The target was an addiction module antidote protein of the HigA family, from Pseudomonadota; the sequence used may be a single domain of it. The site considered was a partly helical surface with adjoining loops, carrying both acidic and nonpolar side chains.

Target sequence: MMHNPPHPGELLRDEVIGALDLSVTEAASRLAMSRVALSRVLNGKAGISPDLAVRLEQAGASTARAWLAMQANYDLWCAMQHKQPPVRRLQDATDETGTADAYGHA

The starting binder was a 118-residue nanobody (VHH): QVKLEESGGGLVQAGGSLRLSCAASGRTDDIIVVGWFRQTPGKERELVAAISRRLGLTHYADSVKGRFTISRDNAKSTVYLQMNSLKPEDTAVYYCAAKVRGELGWYWGPGTQVTVSS

This is the structural model for those sequences.
Amino acid sequence: MMHNPPHPGELLRDEVIGALDLSVTEAASRLAMSRVALSRVLNGKAGISPDLAVRLEQAGASTARAWLAMQANYDLWCAMQHKQPPVRRLQDATDETGTADAYGHA
Amino acid sequence: QVKLEESGGGLVQAGGSLRLSCAASGRTDDIIVVGWFRQTPGKERELVAAISRRLGLTHYADSVKGRFTISRDNAKSTVYLQMNSLKPEDTAVYYCAAKVRGELGWYWGPGTQVTVSS
Repeated sequence: MMHNPPHPGELLRDEVIGALDLSVTEAASRLAMSRVALSRVLNGKAGISPDLAVRLEQAGASTARAWLAMQANYDLWCAMQHKQPPVRRLQDATDETGTADAYGHA
Repeated sequence: QVKLEESGGGLVQAGGSLRLSCAASGRTDDIIVVGWFRQTPGKERELVAAISRRLGLTHYADSVKGRFTISRDNAKSTVYLQMNSLKPEDTAVYYCAAKVRGELGWYWGPGTQVTVSS
């Protein structure tokens, strides 16, 4: 089943491991983690943890902040793909019009 | 669909330099890796260099390390290969290739000839 955009683990699989011609076993060894743990990330069954992001930076694969931003962007996209329950505004329209012209909001 | 158009090939003397460009169009937001491959007659295509779209992570074949530099301009959907210190054995047809998210295999450009004379 395909996600659009891809999981951050798919970026790691494609842009780091695939681009460097590494096996999953060799990549896991270099990242100081089990092959099973890495495979879960590559298959989208686990996210990029802050610990993994730091290890990726130390291993020369982008920055920890970039990995965590990609994870957050993916998680946000997933949340946007399903229907949320009804929510009410936290601010009344009067607060917004009180800072704008009489005809509306900014 | 992704379409790739190479430019910058030609004839150059040994020791010289060339810069190849690969302009992508179509589903460019779905591109995850762009690479340069080369092929001489009778041989399989070989990966020369690759760059990832988001990470900018680069990979080079051993035969070109230190002489070739791959770079990208995501705003123009263009990838460059700067080829310095060229040798006669670099003579080949150079192909731009792109891997697209969720698809197997590579999309290929038509290729551009690079000829290095001694």

Numbering ran sequentially along each chain and followed no antibody scheme. Every structure and binding outcome here was computed, and none was measured. Each swap was made in the binder, on the best design so far, beginning with a starting design that the model could not place reliably on the target.

## Round 1: R53->L

R53, in CDR2, had no assignable contacts when it was swapped for nonpolar leucine. Variant R53->L, modelled against the target, showed a loss in predicted affinity and was dropped. Its placement remained uncertain, so no contact explained the loss.

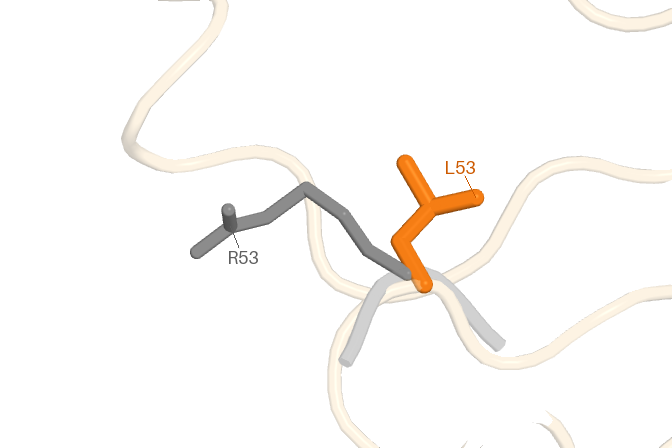
R53->L, with the old binder overlaid on the new pose, the old side chain gray and the new one orange; target residues, blue in these close-ups, are too distant to appear. These views use one predicted model apiece and draw its polar contacts as dashes; only those that persist from model to model count as bonds in the text.

## Round 2: S52->H

The small CDR2 residue S52, also without known partners, became histidine. Looking at S52->H, the predicted binding verdict was unfavorable. No dependable pose emerged to show how the ring was accommodated, and serine stayed.

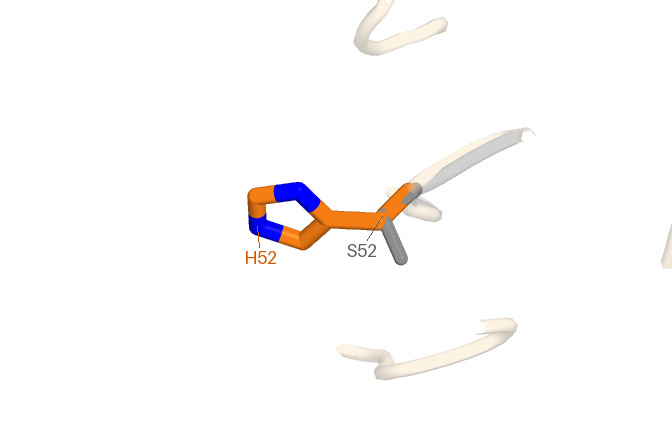
S52->H, with the old binder overlaid on the new pose and no target residue near enough to draw.

## Round 3: S52->I

The same serine was swapped for branched, nonpolar isoleucine. With S52->I, predicted affinity diminished versus the best design so far. The pose was still unresolved and the swap was discarded. Like histidine, isoleucine added bulk and removed a hydroxyl, either of which might have mattered.

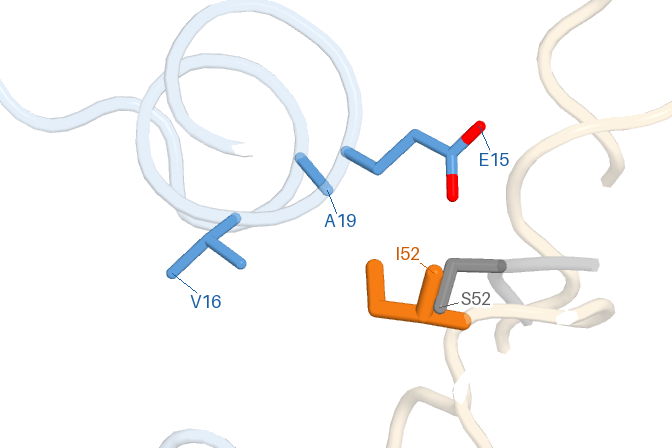
S52->I, shown with target E15, V16 and A19.

## Round 4: L55->R

L55 in CDR2, with no established contacts, became a positively charged arginine. Variant L55->R came out with lower predicted affinity. Without a trustworthy pose the cause could not be traced, and leucine was kept.

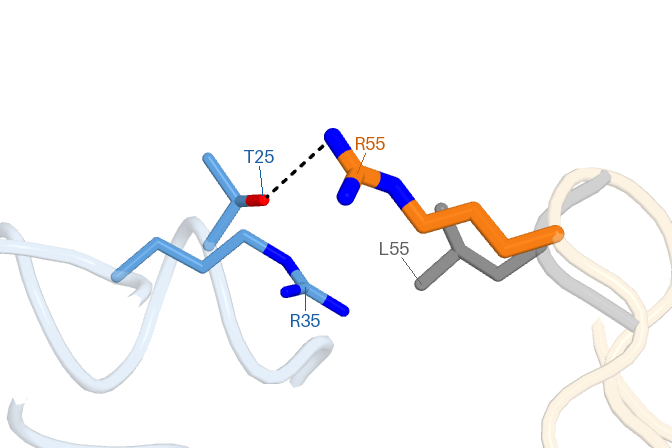
L55->R, with the old binder overlaid on the new pose, shown with target T25 and R35.

## Round 5: S52->L

S52, still without a defined partner, was swapped for leucine. For S52->L, the computed binding verdict was unfavorable. The binder again lacked a settled position, and the swap was dropped. Moving the branch farther from the backbone than in isoleucine had not made a larger side chain acceptable.

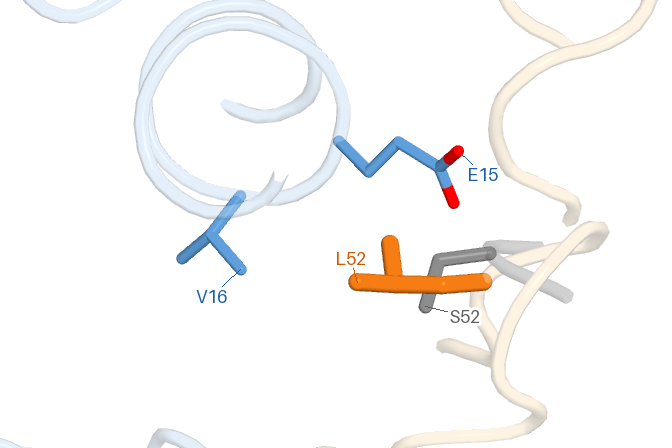
S52->L, shown with target E15 and V16.

## Round 6: I32->L

I32 in CDR1, whose contacts were unknown, became its isomer leucine. Under I32->L, predicted affinity stayed about level with the best design so far. The pose remained uncertain. Little change was plausible for a swap preserving size and hydrophobicity, and it was not carried forward.

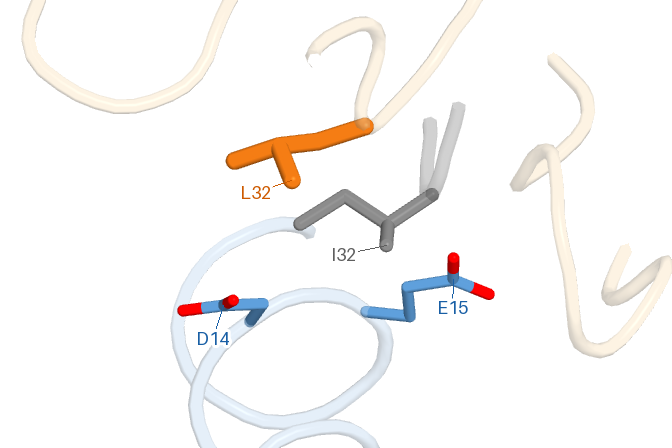
I32->L, shown with target D14 and E15.

## Round 7: R53->T

R53, with no partner identified, was swapped for small, polar threonine. Variant R53->T showed essentially no change in predicted affinity. There was still no reliable pose, and arginine stayed. Since threonine was tolerated, loss of charge alone seemed unlikely to explain the earlier leucine result.

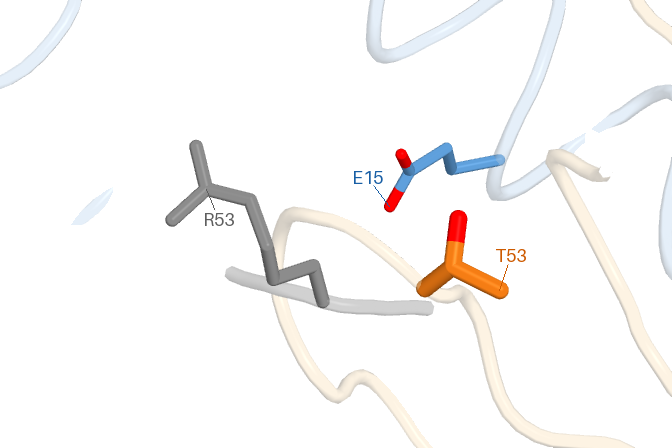
R53->T, shown with target E15.

## Round 8: K99->N

K99 in CDR3, which had no assignable contacts, became the shorter, neutral asparagine. Looking at K99->N, the modelled binding verdict was unfavorable. The complex was too uncertain to reveal why, and lysine was retained.

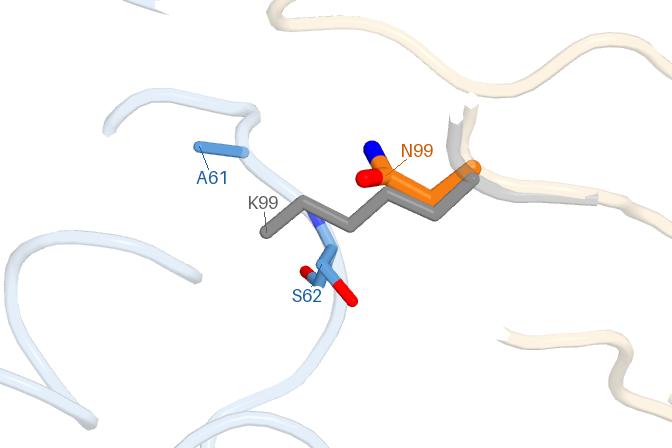
K99->N, with the old binder overlaid on the new pose, shown with target A61 and S62.

## Round 9: R54->I

R54 in CDR2, likewise without defined contacts, was swapped for isoleucine. With R54->I, predicted affinity improved, and this became the best design so far.

The binder now took a credible pose. I54 lay against target L11 and E15, and its backbone hydrogen-bonded to E15. A compact nonpolar side chain probably suited the leucine and the carbon stem of the glutamate better than a long, charged one.

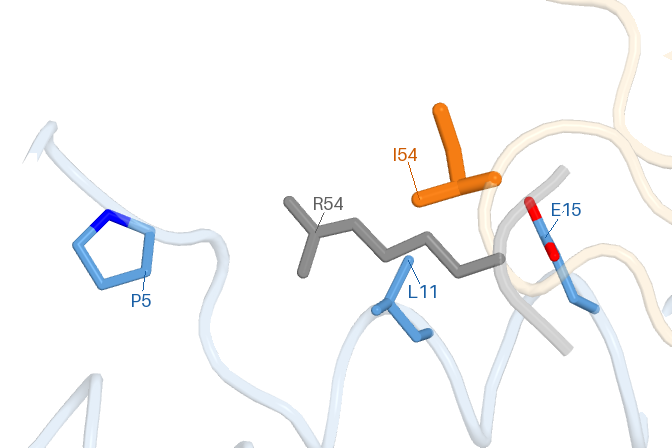
R54->I, shown with target P5, L11 and E15.

## Round 10: L57->F

L57 in CDR2, which rested against target S62, became phenylalanine. Variant L57->F showed a gain in predicted affinity and was carried forward.

The ring settled against target V16, A19, L20 and A61, a nonpolar patch that it probably covered better than leucine could. Binder A50 also reached target A19, binder H59 met target L20, and the backbone of binder R53 hydrogen-bonded to target E15. Binder L55 lost touch with target L11, while binder R101 moved clear of target R13, possibly easing repulsion between their positive charges.

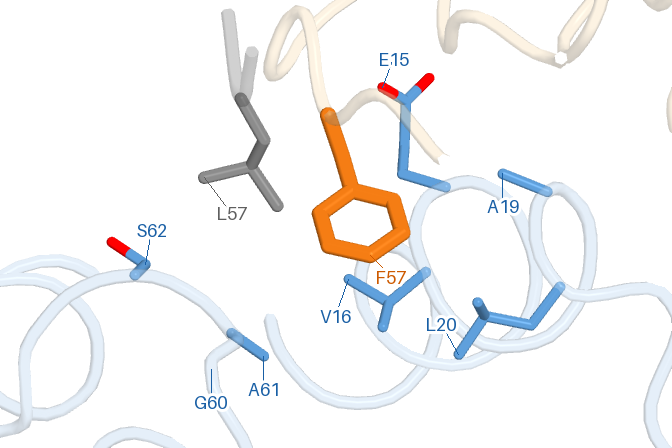
L57->F, shown with target residues including V16, A19, L20, A61 and S62.

## Round 11: W106->F

W106 in CDR3, which both leaned on target D21 and hydrogen-bonded to it, became phenylalanine. For W106->F, the predicted binding verdict was strongly unfavorable, and tryptophan stayed.

F106 made no persistent target contact. Binder A50 and F57 both lost target A19, and the R53 backbone bond to target E15 disappeared, although binder L55 regained target L11. The smaller ring lacked tryptophan's NH donor, and losing that hold on D21 probably unsettled the wider interface.

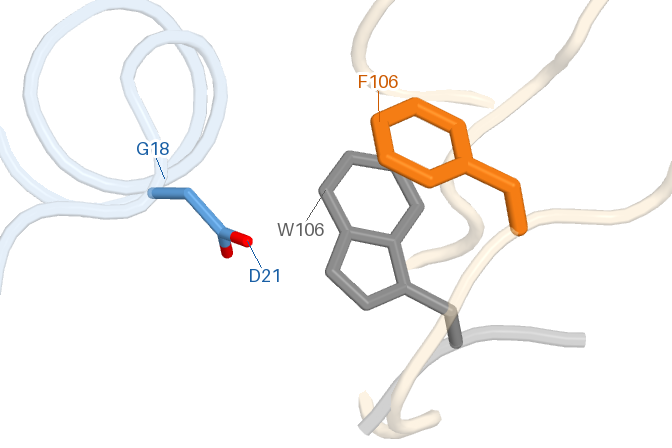
W106->F, shown with target G18 and D21.

## Round 12: H59->D

H59 in CDR2, lying against target L20, was swapped for aspartate. With H59->D, predicted affinity fell far below the best design so far, and the swap was rejected. The binder could no longer be placed reliably. A short, negative side chain was presumably a poor cover for leucine, especially near an already acidic surface.

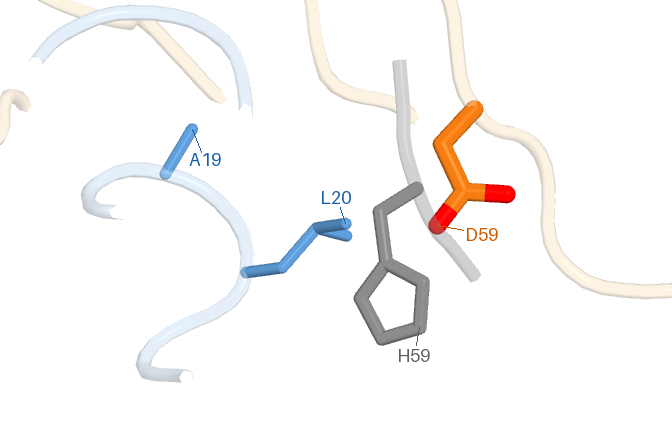
H59->D, shown with target A19 and L20.

## Round 13: S52->Q

S52, which by now touched target E15 and hydrogen-bonded to it, became glutamine. Variant S52->Q showed a large loss in predicted affinity and was discarded.

The well-defined pose was gone. Glutamine could also donate hydrogen bonds, so polarity alone appeared insufficient. Histidine, isoleucine, leucine and glutamine were all larger than serine, suggesting a tight space suited to a small hydroxyl.

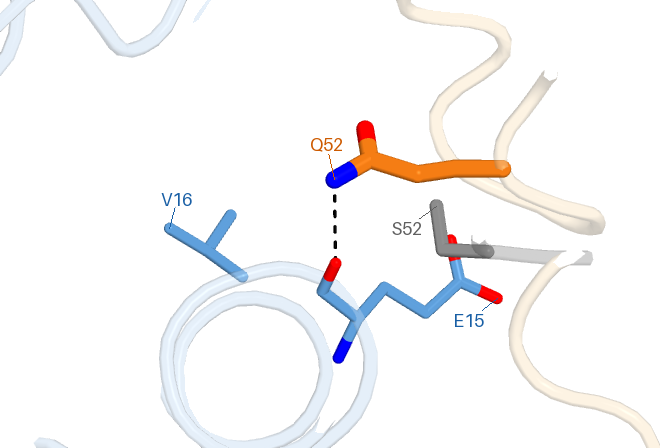
S52->Q, shown with target E15 and V16.

## Round 14: K99->I

K99 formed a salt bridge with target D21, lay against target G18 and hydrogen-bonded to its backbone. It was swapped for isoleucine. Looking at K99->I, the computed binding verdict was unfavorable, and lysine stayed.

I99 still touched G18 but made neither polar interaction. The R53 backbone bond to target E15 also went, while binder L55 picked up target L11. Together with the asparagine result, this suggested that the position needed lysine's reach and positive charge.

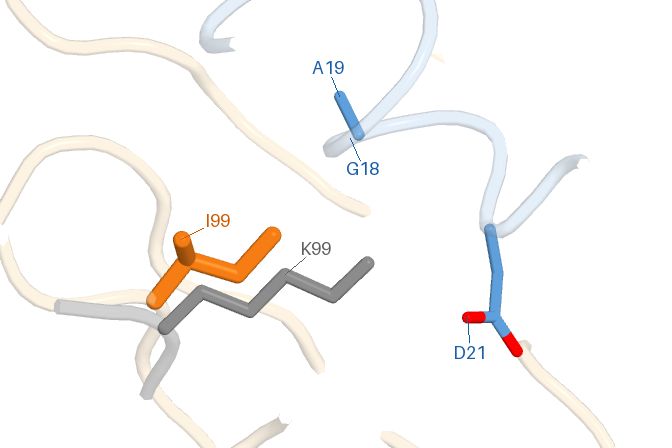
K99->I, shown with target G18, A19 and D21.

## Round 15: I32->A

I32 in CDR1, which sat against target D14, was shortened to alanine. With I32->A, predicted affinity rose above the best design so far, and the swap was kept.

A32 still touched D14. Binder V33 gained contact with target E15, binder L55 with target L11 and binder R101 with target D14, though the R53 backbone bond to E15 was lost. Removing bulk probably let the surrounding loops settle closer, something the equally large leucine would not have offered.

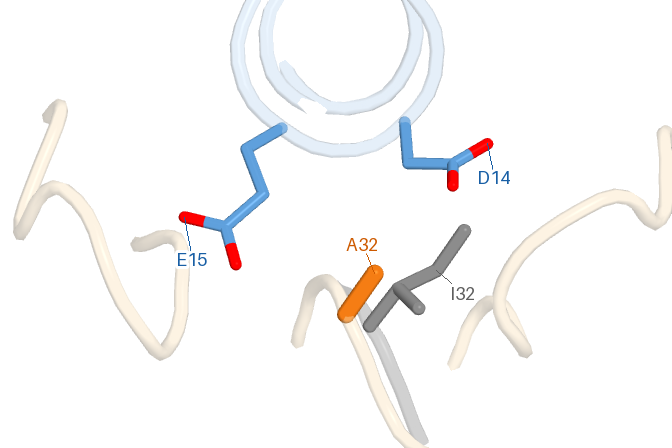
I32->A, shown with target D14 and E15.

## Round 16: G56->P

G56 in CDR2, which only grazed target E15, became proline. Variant G56->P came out with reduced predicted affinity and was dropped.

P56 had no lasting target contact, and the hydrogen bond from binder S52 shifted from the side chain of target E15 to its backbone. Proline's rigid ring may have distorted a turn that relied on glycine's flexibility.

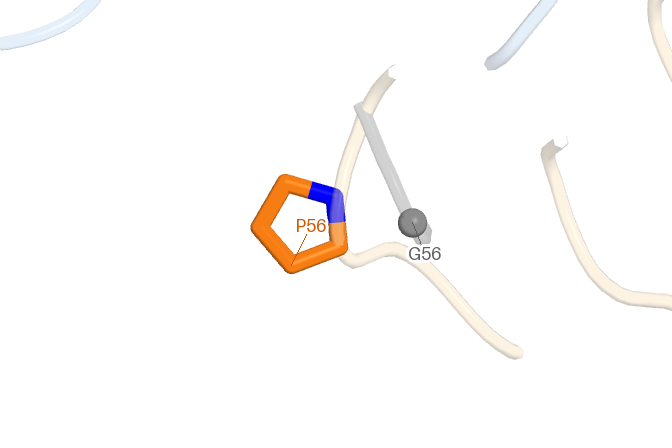
G56->P, with no target residue near enough to draw.

## Round 17: R53->D

R53, in only marginal contact with target E15, was swapped for aspartate, reversing its charge. For R53->D, the predicted binding verdict was roughly neutral, and arginine stayed.

D53 placed a negative charge near E15 without an evident penalty. As with threonine, this suggested that arginine's charge contributed little, although the contacts left the loss with leucine unexplained.

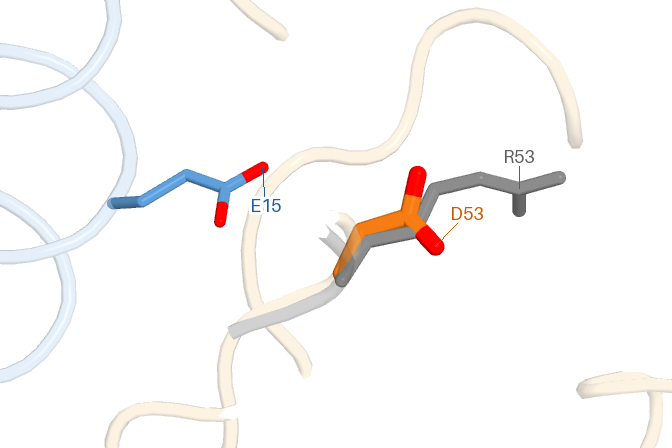
R53->D, shown with target E15.

## What the predictions favored

The best design overall came from round 15 and combined R54->I, L57->F and I32->A. Its modelled interface was well defined, and its predicted binding was far better than that of the starting design.

Final sequence: QVKLEESGGGLVQAGGSLRLSCAASGRTDDIAVVGWFRQTPGKERELVAAISRILGFTHYADSVKGRFTISRDNAKSTVYLQMNSLKPEDTAVYYCAAKVRGELGWYWGPGTQVTVSS

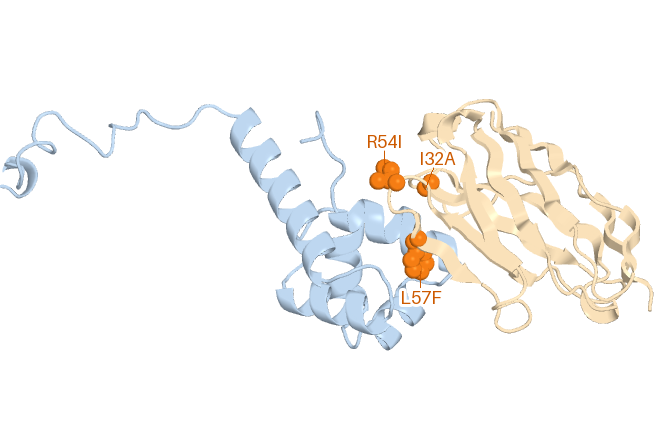
The whole final complex, with the target pale blue, the binder pale orange and the side chains that differ from the start as orange spheres.

The predictions favored nonpolar cover from CDR2. Binder I54 and L55 lay over target L11 and E15, with L55 extending to target W67 and M70. An aromatic ring at binder 57 spanned target V16, A19, L20 and A61, flanked by binder V33 and A50 on A19 and binder H59 on L20.

They also favored hydrogen-bond donors and positive charges placed at the target's acidic residues. Target E15 received hydrogen bonds from binder S52 and the backbones of I54 and L55, plus a salt bridge from binder R101. Target D21 paired with the charge of binder K99 and the ring of W106. Target D14 bonded to the backbone of binder G102 and was best met by a small side chain at binder 32.

The changes to avoid, by these predictions, were extra bulk at binder 52, leucine at 53, arginine at 55, proline at 56, aspartate at 59, loss of the long positive side chain at 99, and a ring without a hydrogen-bond donor at 106.